# A nanobody against a LysR family transcriptional regulator

A lysine projects from a helix of the target, a LysR family transcriptional regulator, and forms a salt bridge with the starting nanobody. Structures and binding effects here are all computational predictions, not experimental measurements.

Target sequence: MRCILNTNKKKLIKIRIQIKNEFYIGPGKILLLEKIGEKGSISKAAESIGLSYKKAWKLIDELNRYSSKKLVYAKSGGKGVRGSQLTNEGKTFINIFRNIESKLTKLTIKEKKDLESLFSDI

Starting nanobody: QVQLVESGGGLVQVGGSLRLSCVVSGSTFDTYIVGWYRQAPGKRREMVADITNVGIATYAGSVKGRFTISRDNAKKTSYLQMNNVKPEDTGVYYCRLFGLSDYWGQGTQVTVSS

Predicted structure:
Amino acid sequence: MRCILNTNKKKLIKIRIQIKNEFYIGPGKILLLEKIGEKGSISKAAESIGLSYKKAWKLIDELNRYSSKKLVYAKSGGKGVRGSQLTNEGKTFINIFRNIESKLTKLTIKEKKDLESLFSDI
Amino acid sequence: QVQLVESGGGLVQVGGSLRLSCVVSGSTFDTYIVGWYRQAPGKRREMVADITNVGIATYAGSVKGRFTISRDNAKKTSYLQMNNVKPEDTGVYYCRLFGLSDYWGQGTQVTVSS
Repeated sequence: MRCILNTNKKKLIKIRIQIKNEFYIGPGKILLLEKIGEKGSISKAAESIGLSYKKAWKLIDELNRYSSKKLVYAKSGGKGVRGSQLTNEGKTFINIFRNIESKLTKLTIKEKKDLESLFSDI
Repeated sequence: QVQLVESGGGLVQVGGSLRLSCVVSGSTFDTYIVGWYRQAPGKRREMVADITNVGIATYAGSVKGRFTISRDNAKKTSYLQMNNVKPEDTGVYYCRLFGLSDYWGQGTQVTVSS
């Protein structure tokens, strides 16, 4: 299976997983975490995906609240919460989600001919 | 049981290159992040690089631009390509799988000689 990584292409599927009654994980939260790992900053990560800092912080707070261990932490030595880093638990969370996504993409590719047969000449 | 076996260590001259391998058995491998760590005598074990299932790699500042981590999920193997090695790169290099569980290899010695 090939992972579809692109700056301008849509993924074949989008998944949203209910973890608890009021807690869902989807591509938005995962993308935010990935950008935090890349940029080292919640503020820069939010900016890179068009999210306000306040909204990004709310999402991170929710993730950390539901997790048994924090997924994101502030770097020490800063005079605010401008430096941030993924914990190993945060990296693990992203890895699990992307692995699920990969397996479902493989299944979709394998089975999609039946769906395509319903949509001639597309 | 999960086993991690590092290989490829040895003596290398300053400025030279070395490729470390970590072969994993007894796990699904593709559900784990693979990391390489090192420990010089008298120092704490430090992260060198790690790589996610989808190929996103992170490097310590001291090795960025010189070392490359990779993984081959079909072979359940990770590689650490070490280029332009320096004396400070001397130490025991450990492979790590981390995720829901945490596994370490026994390590392979890398010695950089002038």

Numbering runs sequentially along each chain rather than by an antibody scheme. The target's Lys91 pairs with the nanobody's Asp50. The target's Asn95 hydrogen-bonds to the backbone of nanobody Thr31 and Asn53, while nanobody Ile33 rests against both of these target residues. In CDR3, Phe98 meets the target's Asn88 and Leu100 its Ile96.

All mutations are in the nanobody. Each mutant is made from and compared with the current lead, the best design so far.

## 1. Positions 31, 50 and 53

Changing threonine 31 to leucine, aspartate 50 to glutamate and asparagine 53 to lysine is predicted to weaken binding. No reliable pose emerges. The original residues all engage the target's Lys91 or Asn95, so any of the mutations could be responsible.

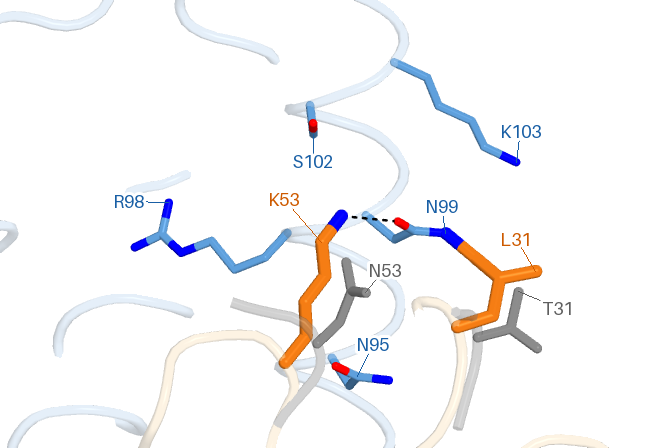
Asparagine 53 to lysine and threonine 31 to leucine near target Asn95, Arg98 and Asn99, with old side chains gray, new ones orange and target residues blue. These views use one predicted model apiece and draw its polar contacts as dashes; some don't hold up in repeat predictions, and the text doesn't count them.

## 2. Position 58

Threonine 58 to tryptophan, in CDR2, brings a large predicted gain. Threonine only grazes the target's Lys91, whereas the indole lies against Gly37, Leu86, Lys91 and Ile94, probably burying nonpolar surface that was out of reach. Nanobody Thr52 and Val54 also gain contacts, though Leu100 leaves the target's Ile96. This mutant becomes the current lead.

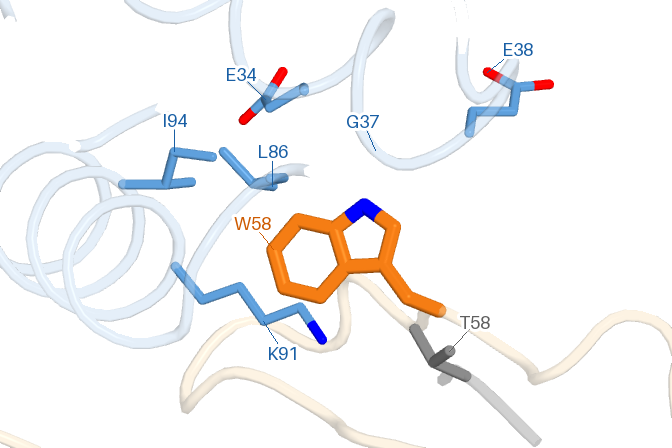
Threonine 58 to tryptophan, with target Gly37, Leu86, Lys91 and Ile94.

## 3. Position 58

Tryptophan 58 to arginine is predicted to be strongly deleterious. The complex cannot be modelled with confidence. A flexible cation is presumably a poor substitute for a broad ring beside the target's Leu86 and positively charged Lys91.

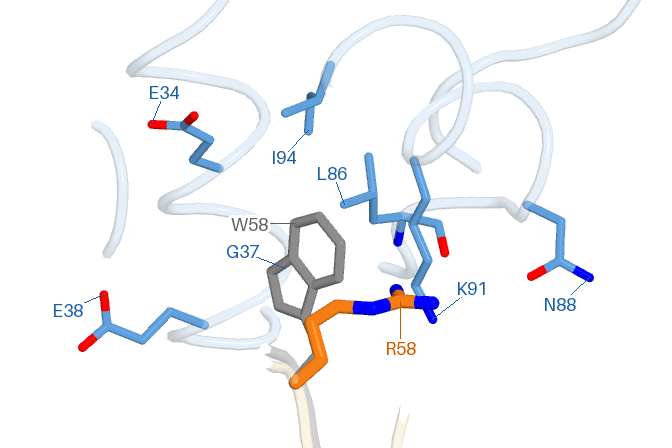
Tryptophan 58 to arginine, overlaid on the earlier pose, with target Gly37, Leu86 and Lys91.

## 4. Position 52

With threonine 52 to lysine, in CDR2, the design ranks far worse. Lysine keeps the contact with the target's Asn95 and adds Ile94, but placing a charge against this partly nonpolar surface may cost more than the packing returns.

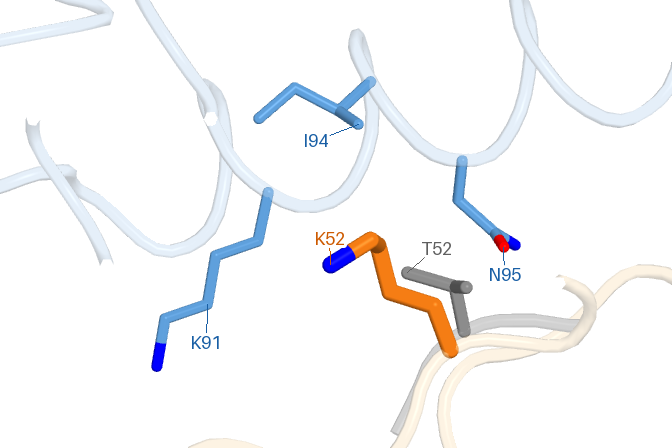
Threonine 52 to lysine, with target Lys91, Ile94 and Asn95.

## 5. Positions 32, 98 and 99

Tyrosine 32 to leucine, phenylalanine 98 to tyrosine and glycine 99 to leucine together give a large predicted loss. Nanobody Leu99 reaches the target's Thr92, Asn95 and Ile96, but Tyr98 loosens the packing that phenylalanine had against Asn88 and Lys91. Position 32 stays peripheral. The individual effects cannot be separated.

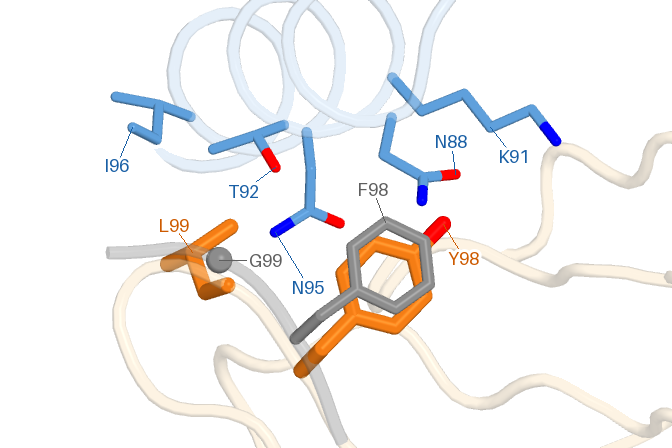
Phenylalanine 98 to tyrosine and glycine 99 to leucine, with target Asn88, Lys91, Thr92 and Ile96.

## 6. Position 53

Asparagine 53 to arginine, in CDR2, is predicted to strengthen binding. The backbone hydrogen bond to the target's Asn95 survives, while a hydrogen bond to its Asn99 gives way to packing. The longer side chain may cover this polar surface better. The current lead now carries Arg53 and Trp58.

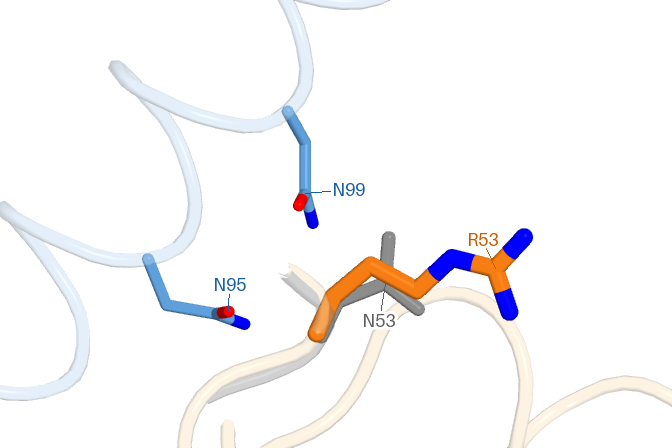
Asparagine 53 to arginine, with target Asn95 and Asn99.

## 7. Position 33

Isoleucine 33 to threonine, in CDR1, is predicted to be neutral. Packing against the target's Lys91 and Asn95 is traded for a hydrogen bond to Asn95. The pose shifts: nanobody Thr31 gives up its backbone bond to lie against the target's Ile96 and Asn99. Gains and losses apparently cancel, and the mutation is not kept.

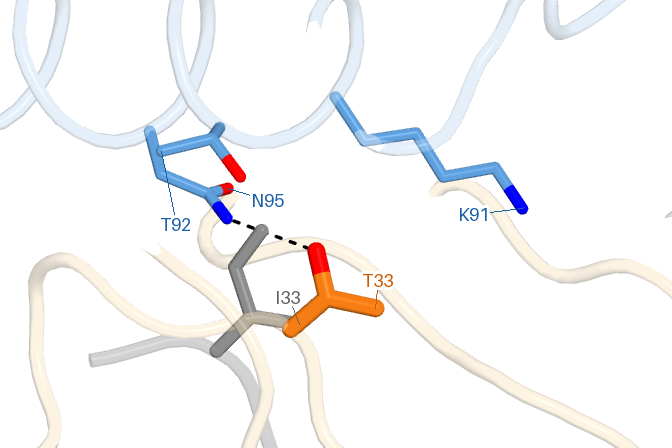
Isoleucine 33 to threonine, with target Lys91, Thr92 and Asn95.

## 8. Position 32

Tyrosine 32 to arginine ranks about level with the current lead, which stands. Either side chain merely brushes the target's Asn95, suggesting that this CDR1 position contributes little directly.

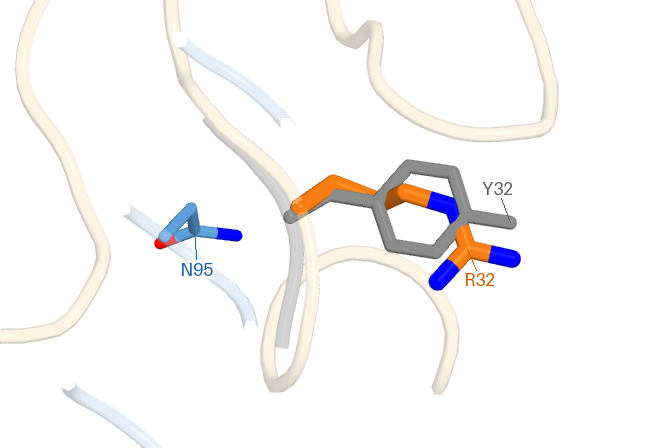
Tyrosine 32 to arginine, with target Asn95.

## 9. Position 99

Glycine 99 to glutamate, in CDR3, is predicted to be tolerated, without a gain. Where glycine scarcely reaches the target's Thr92, glutamate contacts Thr92 and Ile96 and hydrogen-bonds to Asn95. Stripping water from the carboxylate may offset these additions. Glycine stays.

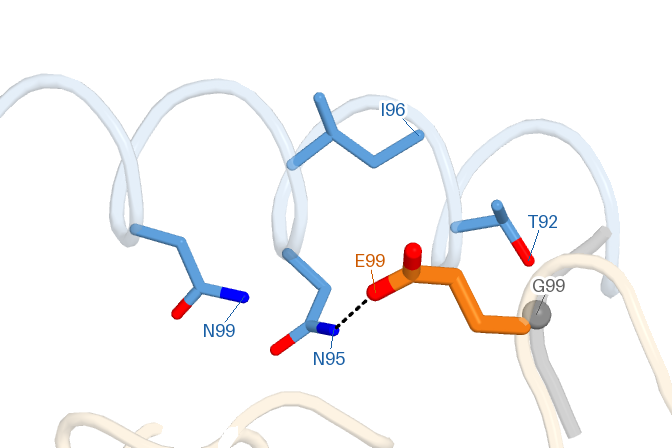
Glycine 99 to glutamate, with target Thr92, Asn95 and Ile96.

## 10. Positions 33, 50 and 54

Combining isoleucine 33 to phenylalanine, aspartate 50 to tyrosine and valine 54 to tyrosine is predicted to be severely damaging. No dependable pose is found. The target's Lys91 loses its acidic partner, and the added rings may crowd the interface.

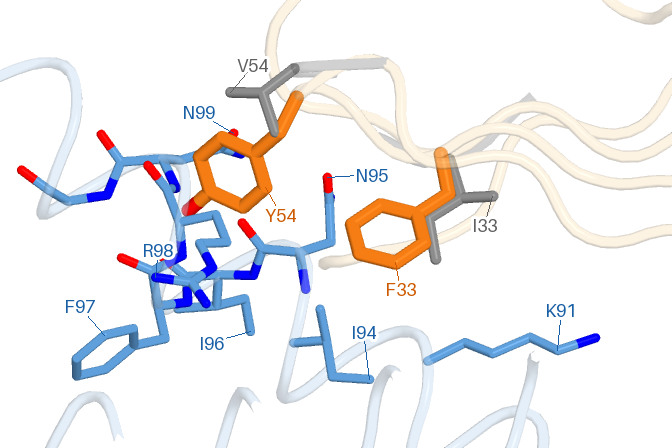
Isoleucine 33 to phenylalanine and valine 54 to tyrosine, overlaid on the earlier pose, with target Lys91, Asn95 and Arg98.

## 11. Position 54

Valine 54 to tyrosine alone, in CDR2, also ranks far worse. Valine rests on the target's Arg98; tyrosine keeps that contact, extends to Asn99 and Ser102, and hydrogen-bonds to Asn99. The contacts do not explain the loss, but this mutation could account for much of the previous result.

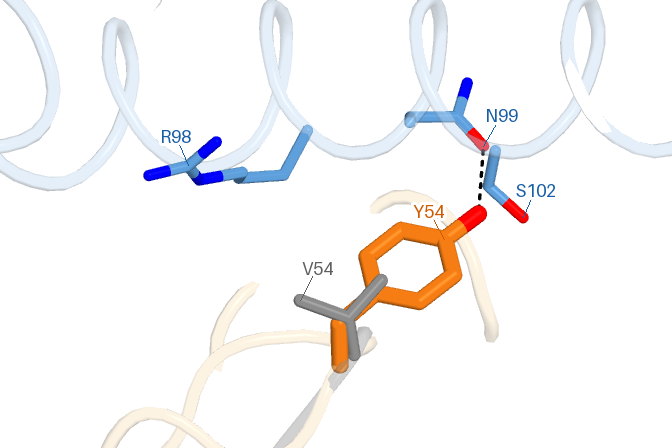
Valine 54 to tyrosine, with target Arg98, Asn99 and Ser102.

## 12. Positions 54, 98 and 100

Valine 54 to threonine, phenylalanine 98 to leucine and leucine 100 to histidine are jointly predicted to weaken binding. Nanobody Thr54 and Leu98 still meet the target's Arg98 and Asn88, respectively, while His100 loses leucine's light touch on Thr92. Reduced nonpolar surface is a possible cause, with no single mutation implicated.

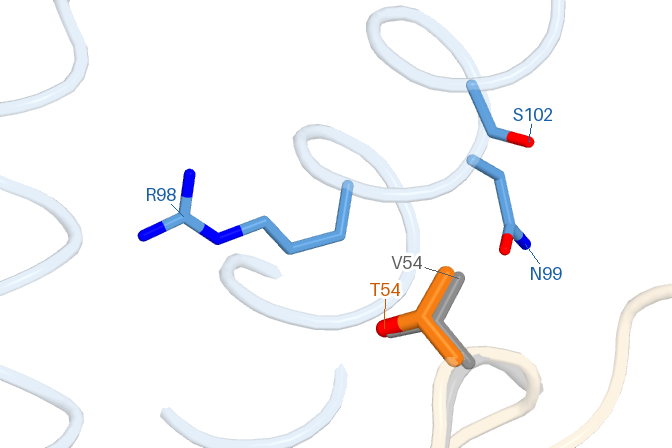
Valine 54 to threonine, with target Arg98, Asn99 and Ser102.

## 13. Position 58

A large predicted loss follows from tryptophan 58 to valine. The pose becomes uncertain. Valine is hydrophobic but probably too short to span the target's Gly37, Leu86, Lys91 and Ile94.

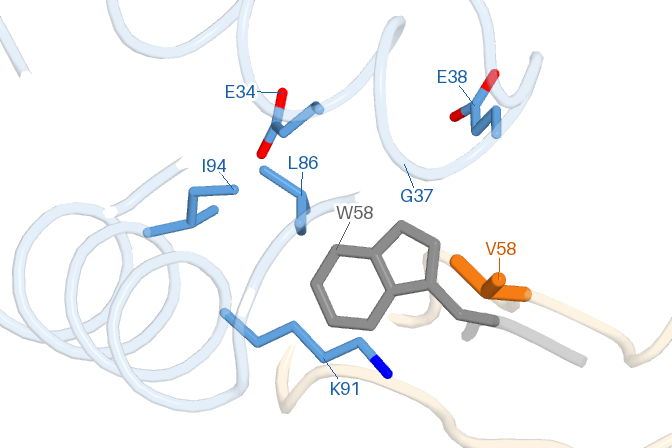
Tryptophan 58 to valine, with target Gly37, Leu86, Lys91 and Ile94.

## 14. Position 58

Tryptophan 58 to asparagine is predicted to weaken binding greatly. Again no trustworthy pose results. A small polar amide offers neither the area nor the nonpolar face that this target patch seems to need.

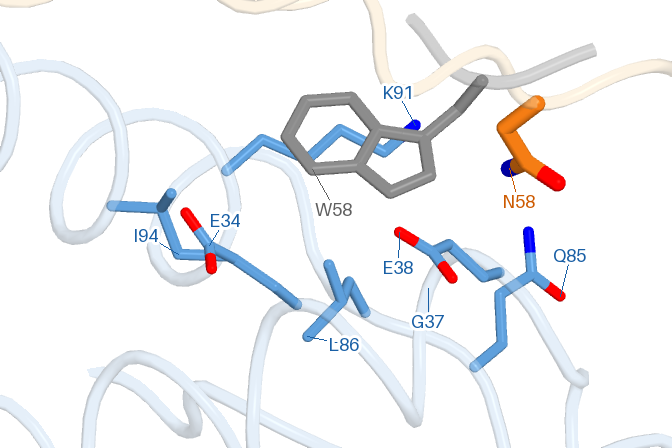
Tryptophan 58 to asparagine, with target Gly37, Leu86, Lys91 and Ile94.

## 15. Positions 33, 53 and 99

The mutant with isoleucine 33 to valine, arginine 53 to serine and glycine 99 to tyrosine ranks worse. Nanobody Val33 no longer reaches the target's Lys91, and Ser53 trades packing on Asn99 for a further hydrogen bond to Asn95. Nanobody Tyr99 bonds through its backbone to the target's Thr92 and touches Ile96. The lost packing may outweigh these additions.

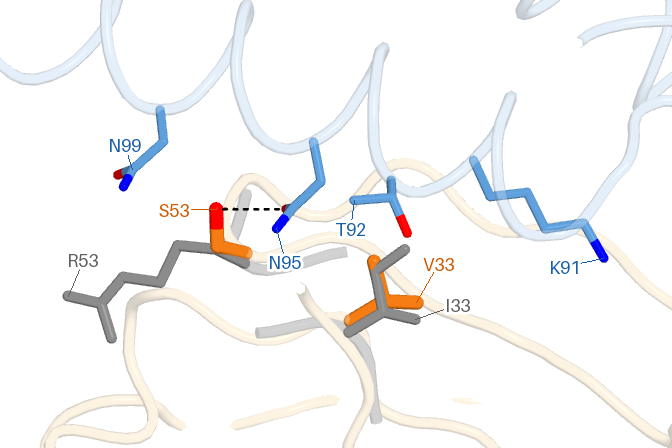
Arginine 53 to serine and isoleucine 33 to valine, with target Lys91, Asn95 and Asn99.

## 16. Positions 32, 33 and 52

Tyrosine 32 to histidine, isoleucine 33 to threonine and threonine 52 to isoleucine are together predicted to be beneficial. Nanobody Ile52 extends threonine's contact with the target's Asn95 to Lys91 and Ile94. Nanobody Thr33 hydrogen-bonds to Asn95, and His32 remains marginal. The pose shifts, taking nanobody Trp58 off the target's Ile94.

Since Thr33 alone is predicted to be neutral, Ile52 plausibly helps by covering surface that Ile33 and Trp58 vacate, though its effect is not isolated. All three mutations enter the current lead.

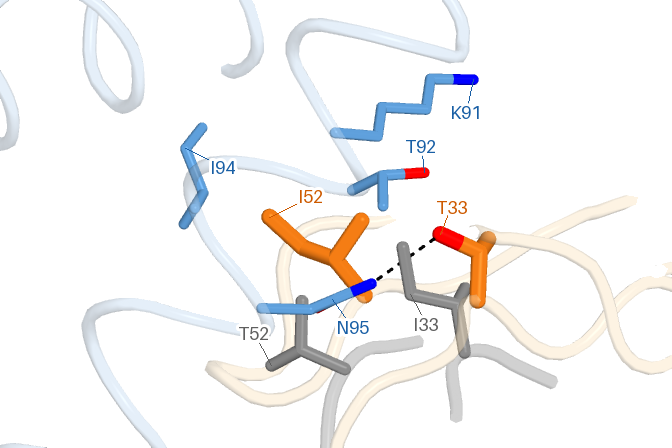
Isoleucine 33 to threonine and threonine 52 to isoleucine, with target Lys91, Ile94 and Asn95.

## 17. Positions 30, 33 and 58

Aspartate 30 to histidine, threonine 33 to tryptophan and tryptophan 58 to isoleucine produce a large predicted loss. In a shifted pose, nanobody His30 hydrogen-bonds to the target's Ser102, and Trp33 takes over contact with Leu86 and Lys91. Nanobody Ile58 touches only the target's Gly37, without tryptophan's hydrogen bond to that backbone. A ring at position 33 apparently cannot replace the one at 58 in this combination.

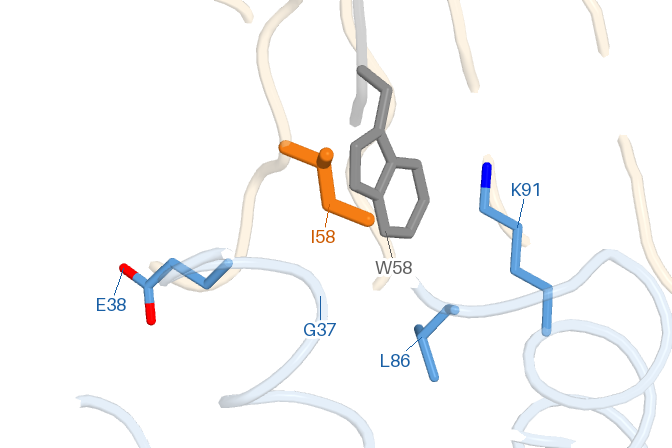
Tryptophan 58 to isoleucine, with target Gly37, Leu86 and Lys91.

## 18. Position 52

Isoleucine 52 to glutamate is predicted to be highly deleterious. No convincing pose remains, although the target's Lys91 might have offered a salt bridge. As with lysine here, a charge seems ill suited to the surface around the target's Ile94.

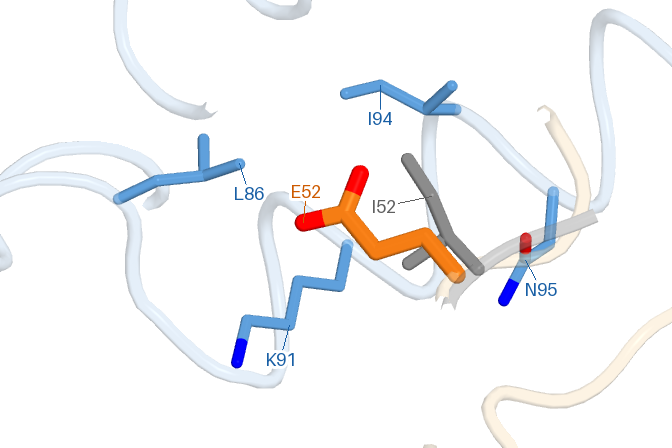
Isoleucine 52 to glutamate, overlaid on the earlier pose, with target Lys91, Ile94 and Asn95.

## 19. Position 99

With glycine 99 to aspartate, the design ranks worse. Aspartate meets the target's Thr92 but lacks the hydrogen bond to Asn95 that the longer glutamate makes in mutant 9. Nanobody Leu100 loses the target's Thr92 and Ile96, and Thr31 also leaves Ile96, which may explain the loss.

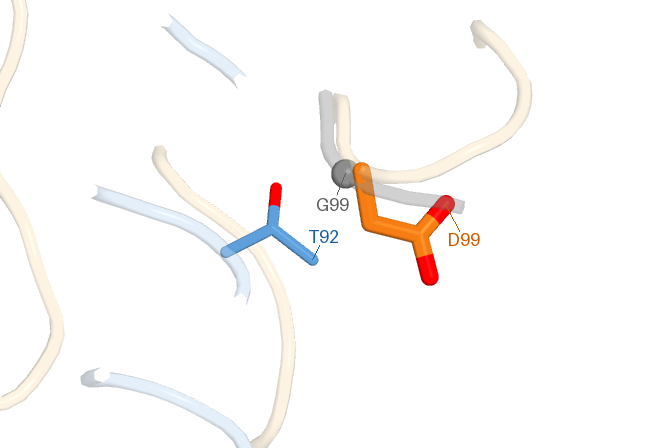
Glycine 99 to aspartate, with target Thr92.

## What the target wants from a binder

Mutant 16 is the best design overall, with a confidently modelled interface and far stronger predicted binding than the start. It carries His32, Thr33, Ile52, Arg53 and Trp58.

Final nanobody: QVQLVESGGGLVQVGGSLRLSCVVSGSTFDTHTVGWYRQAPGKRREMVADIIRVGIAWYAGSVKGRFTISRDNAKKTSYLQMNNVKPEDTGVYYCRLFGLSDYWGQGTQVTVSS

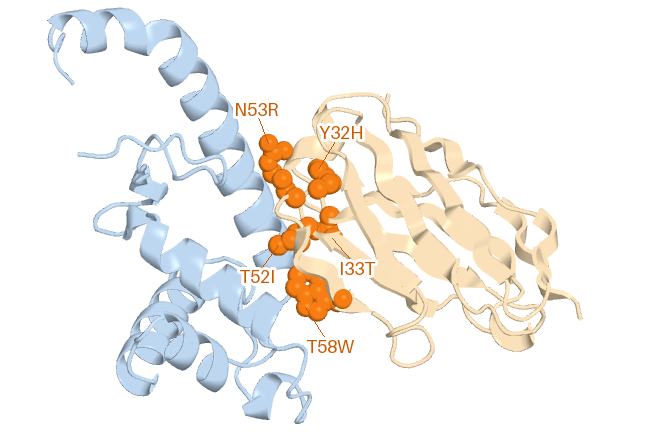
The final complex, with the target pale blue, the nanobody pale orange and side chains that differ from the start as orange spheres.

The predictions favor an interface carried by CDR2. Above all, they favor tryptophan at 58, covering the target's Gly37, Leu86 and Lys91. They also favor an uncharged residue such as isoleucine at 52 against the target's Ile94, arginine at 53 along its Asn95 to Ser102 stretch, and compact valine at 54 on its Arg98. Nanobody Asp50 keeps the salt bridge to Lys91, though it is never tested alone.

Position 33 accepts isoleucine or threonine beside the target's Asn95, and position 32 appears permissive. In CDR3, no mutant improves on nonpolar Phe98 and Leu100 flanking Gly99.

The predictions argue against small or charged replacements at 58, charge at 52, tyrosine at 54 and aspartate at 99. They also show that added contacts alone do not make a better design.